# Reshaping a minibinder against a sigma factor-like DNA-binding protein

The surface this binder covers is mostly hydrophobic, a patch of leucine, isoleucine and phenylalanine side chains brought together from near the two ends of the target chain. The target is a sigma factor-like helix-turn-helix DNA-binding protein from Flavobacteriaceae, possibly just one domain of it, and the binder is a helical miniprotein of 86 residues.

Target sequence: MEELDPPLINQLISKVTQEIKKLPPKCQAIFVLSKKDGLTNKEISEYMEVSVKTVEAHITNAFEILREKLGEEYSSFLFLLFGKYQGNPVISSSTTK

Starting binder: SDEEEREINKLLEEFRFEMLKEIEKRYEEEGKNVDIDSVLDKADELAERLLKKIRENYTDKEAIEDAEKFLKEYRKTLREFLEARQ

A model of the two together, with the target as the first chain:
Amino acid sequence: MEELDPPLINQLISKVTQEIKKLPPKCQAIFVLSKKDGLTNKEISEYMEVSVKTVEAHITNAFEILREKLGEEYSSFLFLLFGKYQGNPVISSSTTK
Amino acid sequence: SDEEEREINKLLEEFRFEMLKEIEKRYEEEGKNVDIDSVLDKADELAERLLKKIRENYTDKEAIEDAEKFLKEYRKTLREFLEARQ
């Protein structure tokens, strides 16, 4: 007998949320400030009293951990959900690598 | 400016949320046979309206260009996501 078919997007968000909770504490805090609360890297650096470079590194590390734990199939979904998923801006979007 | 960049990023976040709702709705209505081109057309419609709003309300050229680049990448990524699930 078939079961509830939970909504696709909610299933994906739930799995991503589980892995966010497992991030190292400082990495998790910075990621949430950036992606949930919408603060810029500069605002986060002032709030956390760290350099902007450190903020960028934590965000990049968070996405690397999430991609590793969730698998390559989640790479597109992480972008659809959070926007940029690396510390580097997308510069050459017109060129496929 | 930081203020305009934050406001534009908020609008982009709202766009992402709206698209996730649209994708969910289409999967609920069409199942695994979602028409990818139709979803991309909806994304283009929302992106065009968003860019018009951004250009009319903001003057930070770099932030506006970043939004344009983001929306192009979003469309490409959306297509990849949908194709992988077919």

Binder helix 1 sets L20, I23, E24 and Y27 around the target's P7, L8 and I9. Its R16 hydrogen-bonds to the backbone of target L81, and its R6 forms a salt bridge with target E43. Helix 3, from F70 to F81, lies mainly along target S76, F79 and L80.

All structures here are computed, so every effect on binding is a prediction rather than a measurement. Each round alters the working design, meaning the best so far, and residues belong to the binder unless marked as the target's.

## Round 1: E24Y+E73I+L78F

E24 lies against target P7 and I9 and hydrogen-bonds to the target backbone at L8 and I9. E73 touches target F79, and L78 touches target L80. Where these changes are made, predicted affinity falls steeply, and the starting design stays.

The new side chains keep the same packing partners, but Y24 makes no backbone bonds and L20 leaves target I9. Y74 gains a bond to the backbone of target L80. The added rings may be too bulky, though no single change can be blamed.

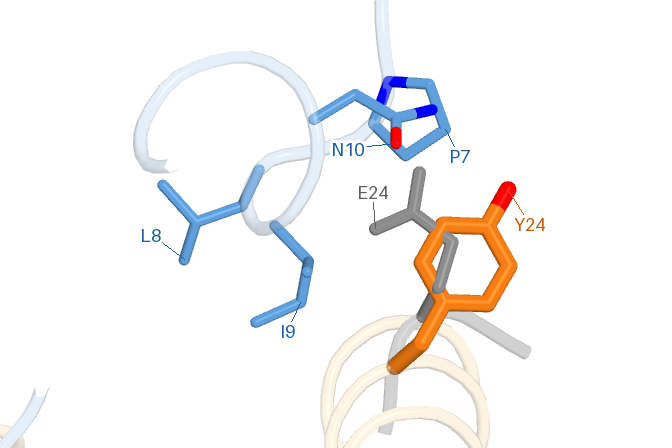
E24Y beside target P7, L8, I9 and N10, with the old side chain gray, the new one orange and the target's residues blue. Here and below, any dashes link polar atoms that lie close in one sampled model; a bond that most other predictions lack is treated as absent in the text.

## Round 2: R16Y+Y74L+E80R

R16, besides its backbone bond, rests on target F82 and G83. Y74 covers target F79 and L80, while E80 only grazes target S76. With these changes, the binder's modelled hold loosens drastically, and they are dropped.

The variant has no reliable placement on the target, so its contacts cannot be read. Disturbing both contact helices at once is a plausible cause.

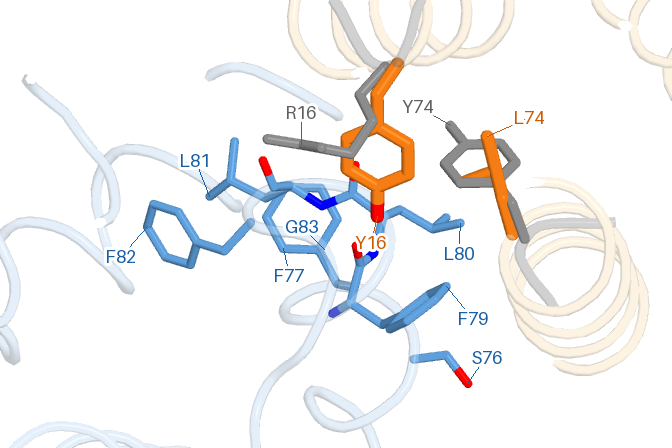
R16Y and Y74L, laid onto the earlier design's pose, near target F79, L80, L81 and F82.

## Round 3: F17L+Y74F+T77V

F17 has no consistent partner, whereas Y74 and T77 share target F79 and L80, with T77 also reaching target S76. The combination weakens predicted binding and is set aside.

F74 and V77 keep those neighbours, and L17 stays unengaged. The binder shifts, however, so that F81 meets target I9 and L20 loses it. These contacts do not clearly explain the decline.

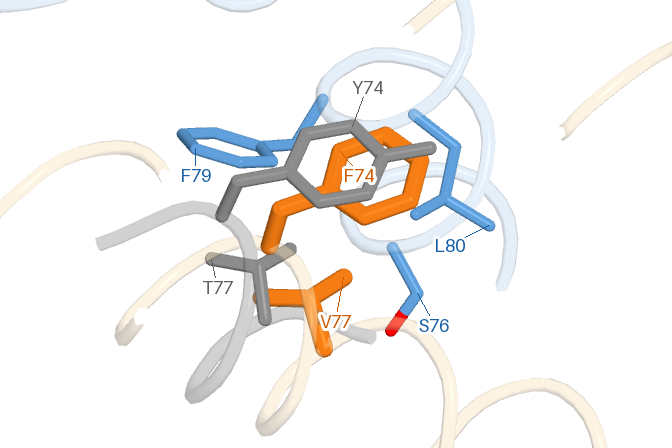
T77V and Y74F against target S76, F79 and L80.

## Round 4: D2E+E13I+E24N

D2 makes no lasting contact, E13 skims target K35, and E24 holds the backbone of target L8 and I9. Where these three changes are made, computed affinity climbs, and this becomes the working design.

E2 hydrogen-bonds to target T40 and touches target K42, while I13 leans on target K36. Nearby, E5 meets target T40 and N9 bonds to the backbone of target G38. N24 merely touches target I9. Better seating of the early turns of helix 1 probably outweighs the bonds lost at position 24.

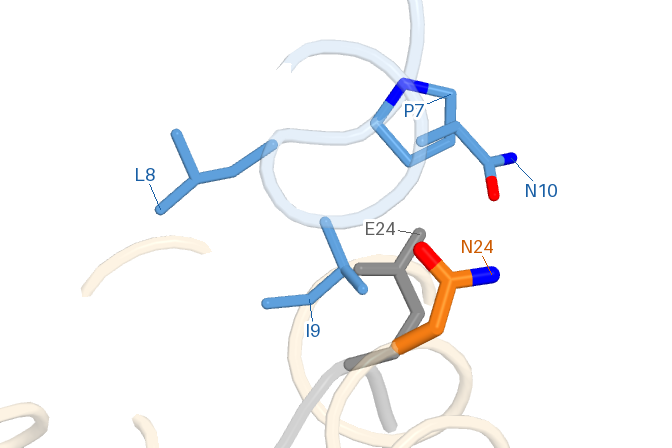
E24N next to target P7, L8, I9 and N10.

## Round 5: E2D+N24E+E73K

Two positions revert here: E2, which contacts target T40 and K42, and N24, which touches target I9. E73, on target F79, reverses its charge. With this set, the predicted hold is essentially unchanged, so the working design stands.

D2 trades target T40 for target E43, E24 recovers its backbone bonds, and K73 still meets target F79. This hints that I13 mattered in round 4, without isolating it.

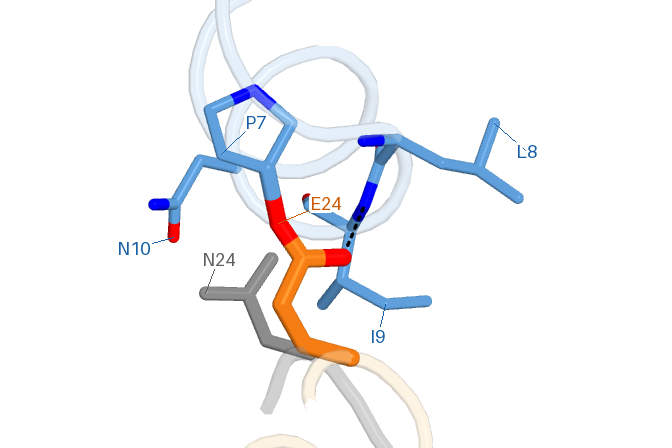
N24E alongside target P7, L8, I9 and N10.

## Round 6: E5A+R6I+R16N

E5 touches target T40. R6 lies on target L39 and pairs with target E43, and R16 now bonds to the backbone of both target L81 and F82. Replacing them greatly weakens modelled binding, and the variant is discarded.

A5 loses contact, I6 meets target T40 with no salt bridge, and N16 hardly reaches the surface. The binder shifts, and the hydrogen bonds from E2 and N9 disappear. The long arginines appear to help hold helix 1 in register.

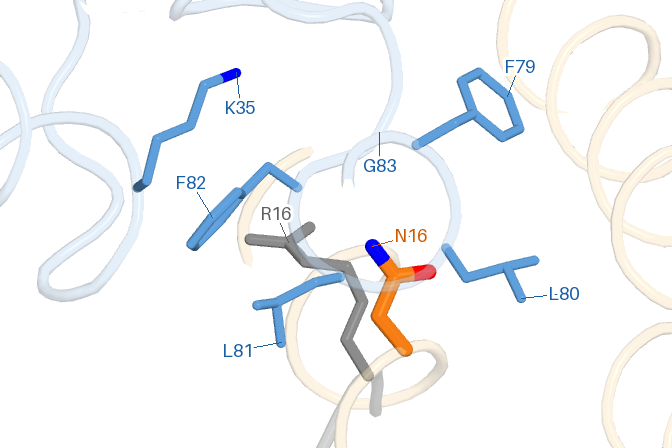
R16N near target L80, L81, F82 and G83.

## Round 7: K69E

K69 sits on helix 3 with no regular target partner. Where K69E is made, expected affinity is about preserved, and the change is not taken up.

E69 is equally unengaged, which probably explains why reversing the charge matters so little.

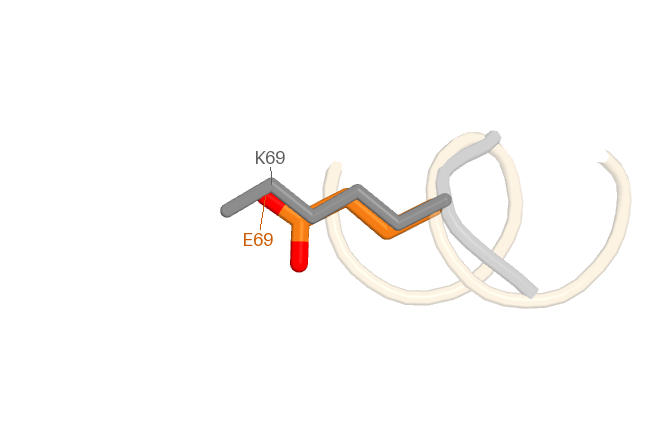
K69E, with no target residue close enough to be drawn.

## Round 8: R16Y

R16, bonded to the backbone of target L81 and F82, now changes alone. With R16Y, the computed hold loosens, so arginine stays.

Y16 lies against target L81, F82 and G83 but forms no hydrogen bond there. Backbone carbonyls at the end of a helix are good acceptors for a guanidinium group, and ring packing seems a poor substitute.

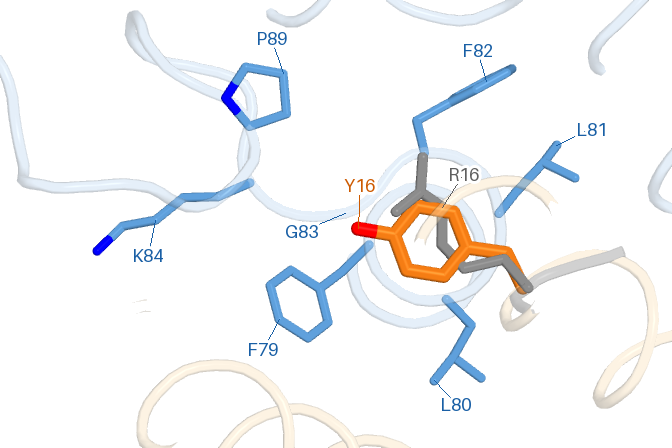
R16Y beside target L81, F82, G83 and K84.

## Round 9: I23V

I23, on helix 1, rests against target I9. I23V strengthens predicted binding and joins the working design.

Valine still touches target I9, and L20, a turn away, gains target F77 and L80. Trimming a single carbon probably lets the helix settle so that the leucine sits deeper in the hydrophobic patch.

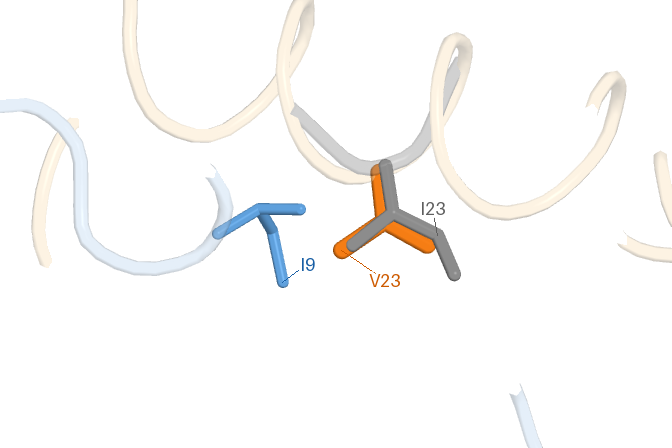
I23V against target I9.

## Round 10: E2R+N24Q+K69H

E2 bonds to target T40 but lies near the like charge of target E43. N24 touches target I9, and K69 is free. Where these changes are made, modelled affinity declines, and none is kept.

R2 forms a salt bridge with target E46, Q24 bonds to the backbone of target I9 and N10, and H69 meets target V90. These attractive-looking contacts do not explain the result, although losing the bond to target T40 might contribute.

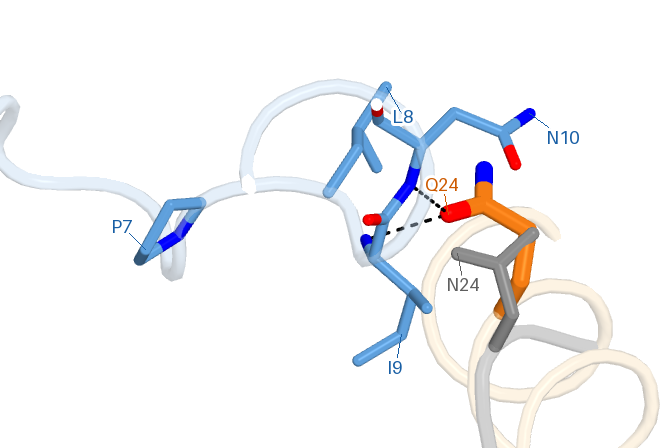
N24Q near target P7, L8, I9 and N10.

## Round 11: E2A+Y27F+F81M

E2 contacts target T40 and K42, and Y27 touches target L8. F81 nestles among target I9, L12, S76, F77 and L80. With these changes, the predicted hold loosens sharply, and the working design is retained.

M81 keeps only target L80, while A2 and F27 just brush the surface. A flexible methionine probably cannot span the two target helices as the ring does, though all three changes shed contacts.

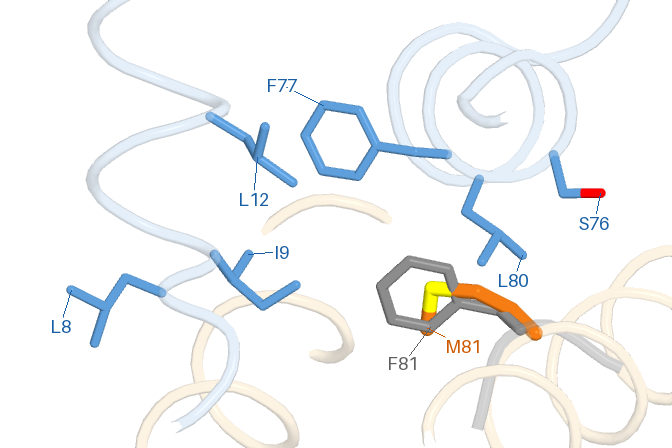
F81M among target I9, L12, S76, F77 and L80.

## Round 12: L20S+E62R+D66G

L20 sits against target F77, L80 and L81, while E62 and D66 on helix 3 are unengaged. This trio severely weakens computed binding and is rejected.

S20 scarcely reaches target I9 and L81, R16 loses target G83, and R62 and G66 find no partner. A small polar serine likely leaves the hydrophobic patch poorly covered, and glycine may also destabilize helix 3.

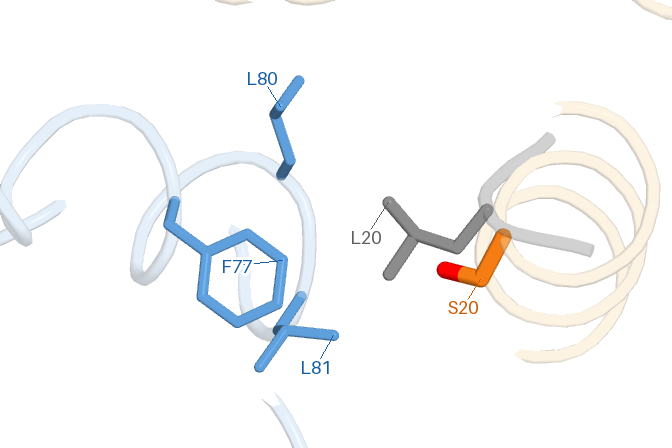
L20S facing target F77, L80 and L81.

## Round 13: K69R

K69 still makes no persistent contact with the target. Where it becomes arginine, predicted affinity stays roughly level, and lysine remains.

R69 finds no partner either. Together with K69E, this suggests that charge at this position counts for little.

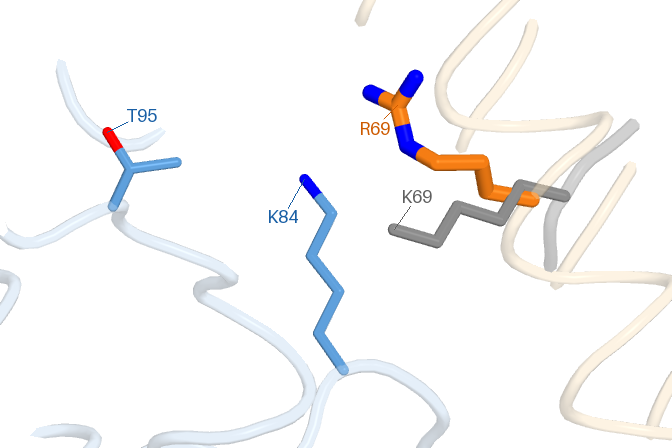
K69R with target K84 and T95.

## Round 14: E62D+F70Y+F81L

E62 is off the interface, F70 lies on target F79 and G83, and F81 bridges the two target helices. With these changes, the modelled hold becomes much looser, and they are not carried forward.

D62 stays free and Y70 keeps its partners, but L81 reaches only target F77 and L80. L20 loses those same residues, and Y74 leaves target F79. As in round 11, removing the ring at 81 is the likeliest cause.

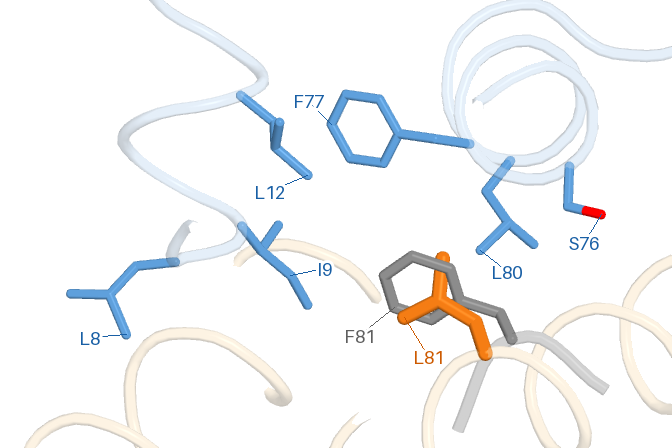
F81L among target I9, L12, S76, F77 and L80.

## Round 15: D66S

D66, on helix 3, has no stable contact with the target. D66S leaves predicted binding about the same, so aspartate stays.

S66 is also unengaged. F17 picks up target L81 elsewhere, apparently to little effect.

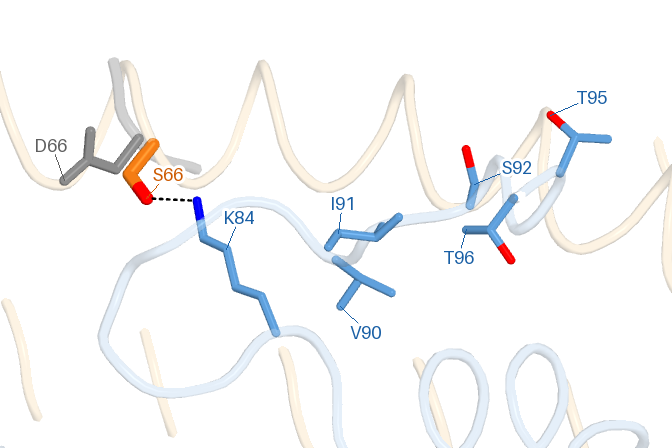
D66S with target K84, V90, I91 and S92.

## Round 16: K10Q+F70H+T77V

K10 touches target D37, F70 covers target F79 and G83, and T77 sits among target S76, F79 and L80. Where these changes are made, computed affinity rises, and all three enter the working design.

Q10 hydrogen-bonds to the backbone of target D37, while H70 and V77 keep their predecessors' neighbours. The new bond may help, as may valine's better match to a largely nonpolar site. T77V also appeared in the unsuccessful round 3, so the credit stays with the combination.

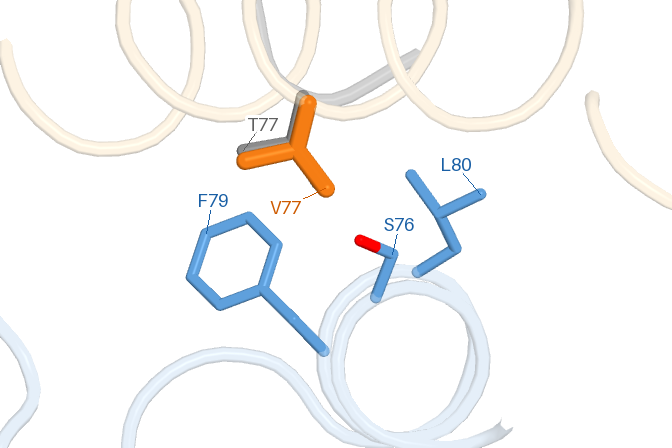
T77V against target S76, F79 and L80.

## Round 17: E2W+Q10Y+V77F

E2 bonds to target T40, Q10 bonds to the backbone of target D37, and V77 contacts target S76, F79 and L80. With aromatics at all three positions, the predicted hold loosens greatly, and the working design stands.

Both bonds vanish, and F77 misses target L80. I13 leaves target K36, L20 leaves target F77, and Y74 loses a bond to the backbone of target L80. New bonds from N24 to target N10 and from E80 to target S76 do not compensate. The large rings probably pry the helices out of position.

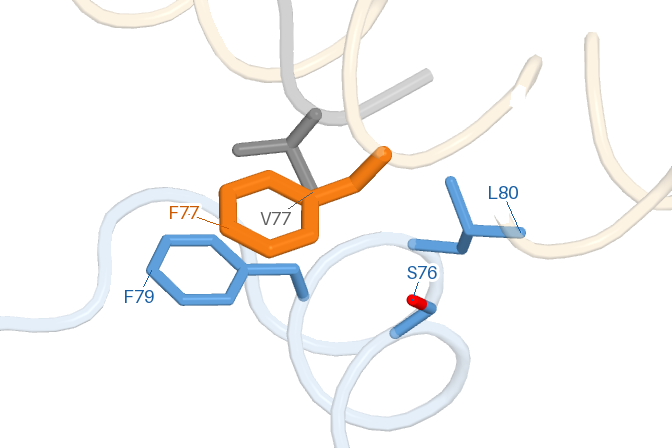
V77F against target S76, F79 and L80.

## The resulting design

The best design comes from round 16 and carries D2E+K10Q+E13I+I23V+E24N+F70H+T77V. It is predicted to bind far better than the starting design, and its interface is modelled with confidence.

Final binder: SEEEEREINQLLIEFRFEMLKEVNKRYEEEGKNVDIDSVLDKADELAERLLKKIRENYTDKEAIEDAEKHLKEYRKVLREFLEARQ

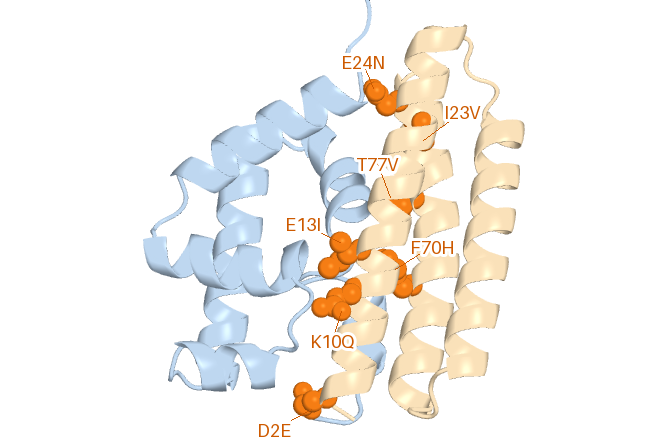
The whole final complex, with the target pale blue, the binder pale orange and side chains that differ from the start as orange spheres.

## What this target wants from a binder

The predictions favor a closely fitted hydrophobic core over target I9, L12, F77, F79, L80 and L81. That means leucine at binder position 20, tyrosine at 74 and phenylalanine at 81, although these were only replaced alongside other changes. Compact side chains suit the neighbouring sites: valine helps on its own at 23 and is part of a favorable combination at 77.

Along helix 1, they favor polar side chains that reach the target's backbone. The clearest case is R16 at target L81 and F82, accompanied by N9 at target G38 and Q10 at target D37. I13 against target K36, R6 paired with target E43 and E2 at target T40 extend the interface. Positions 66 and 69 tolerate the single changes tried.

The predictions argue against removing the ring at 81, making 20 small and polar, or giving up arginine at 16. Combinations that put aromatics at 2, 10, 24, 77 or 78 also fare badly. Extra hydrogen bonds around position 24 bring no evident reward, so the modelled fit of the two helices appears to matter more than added contacts at the rim.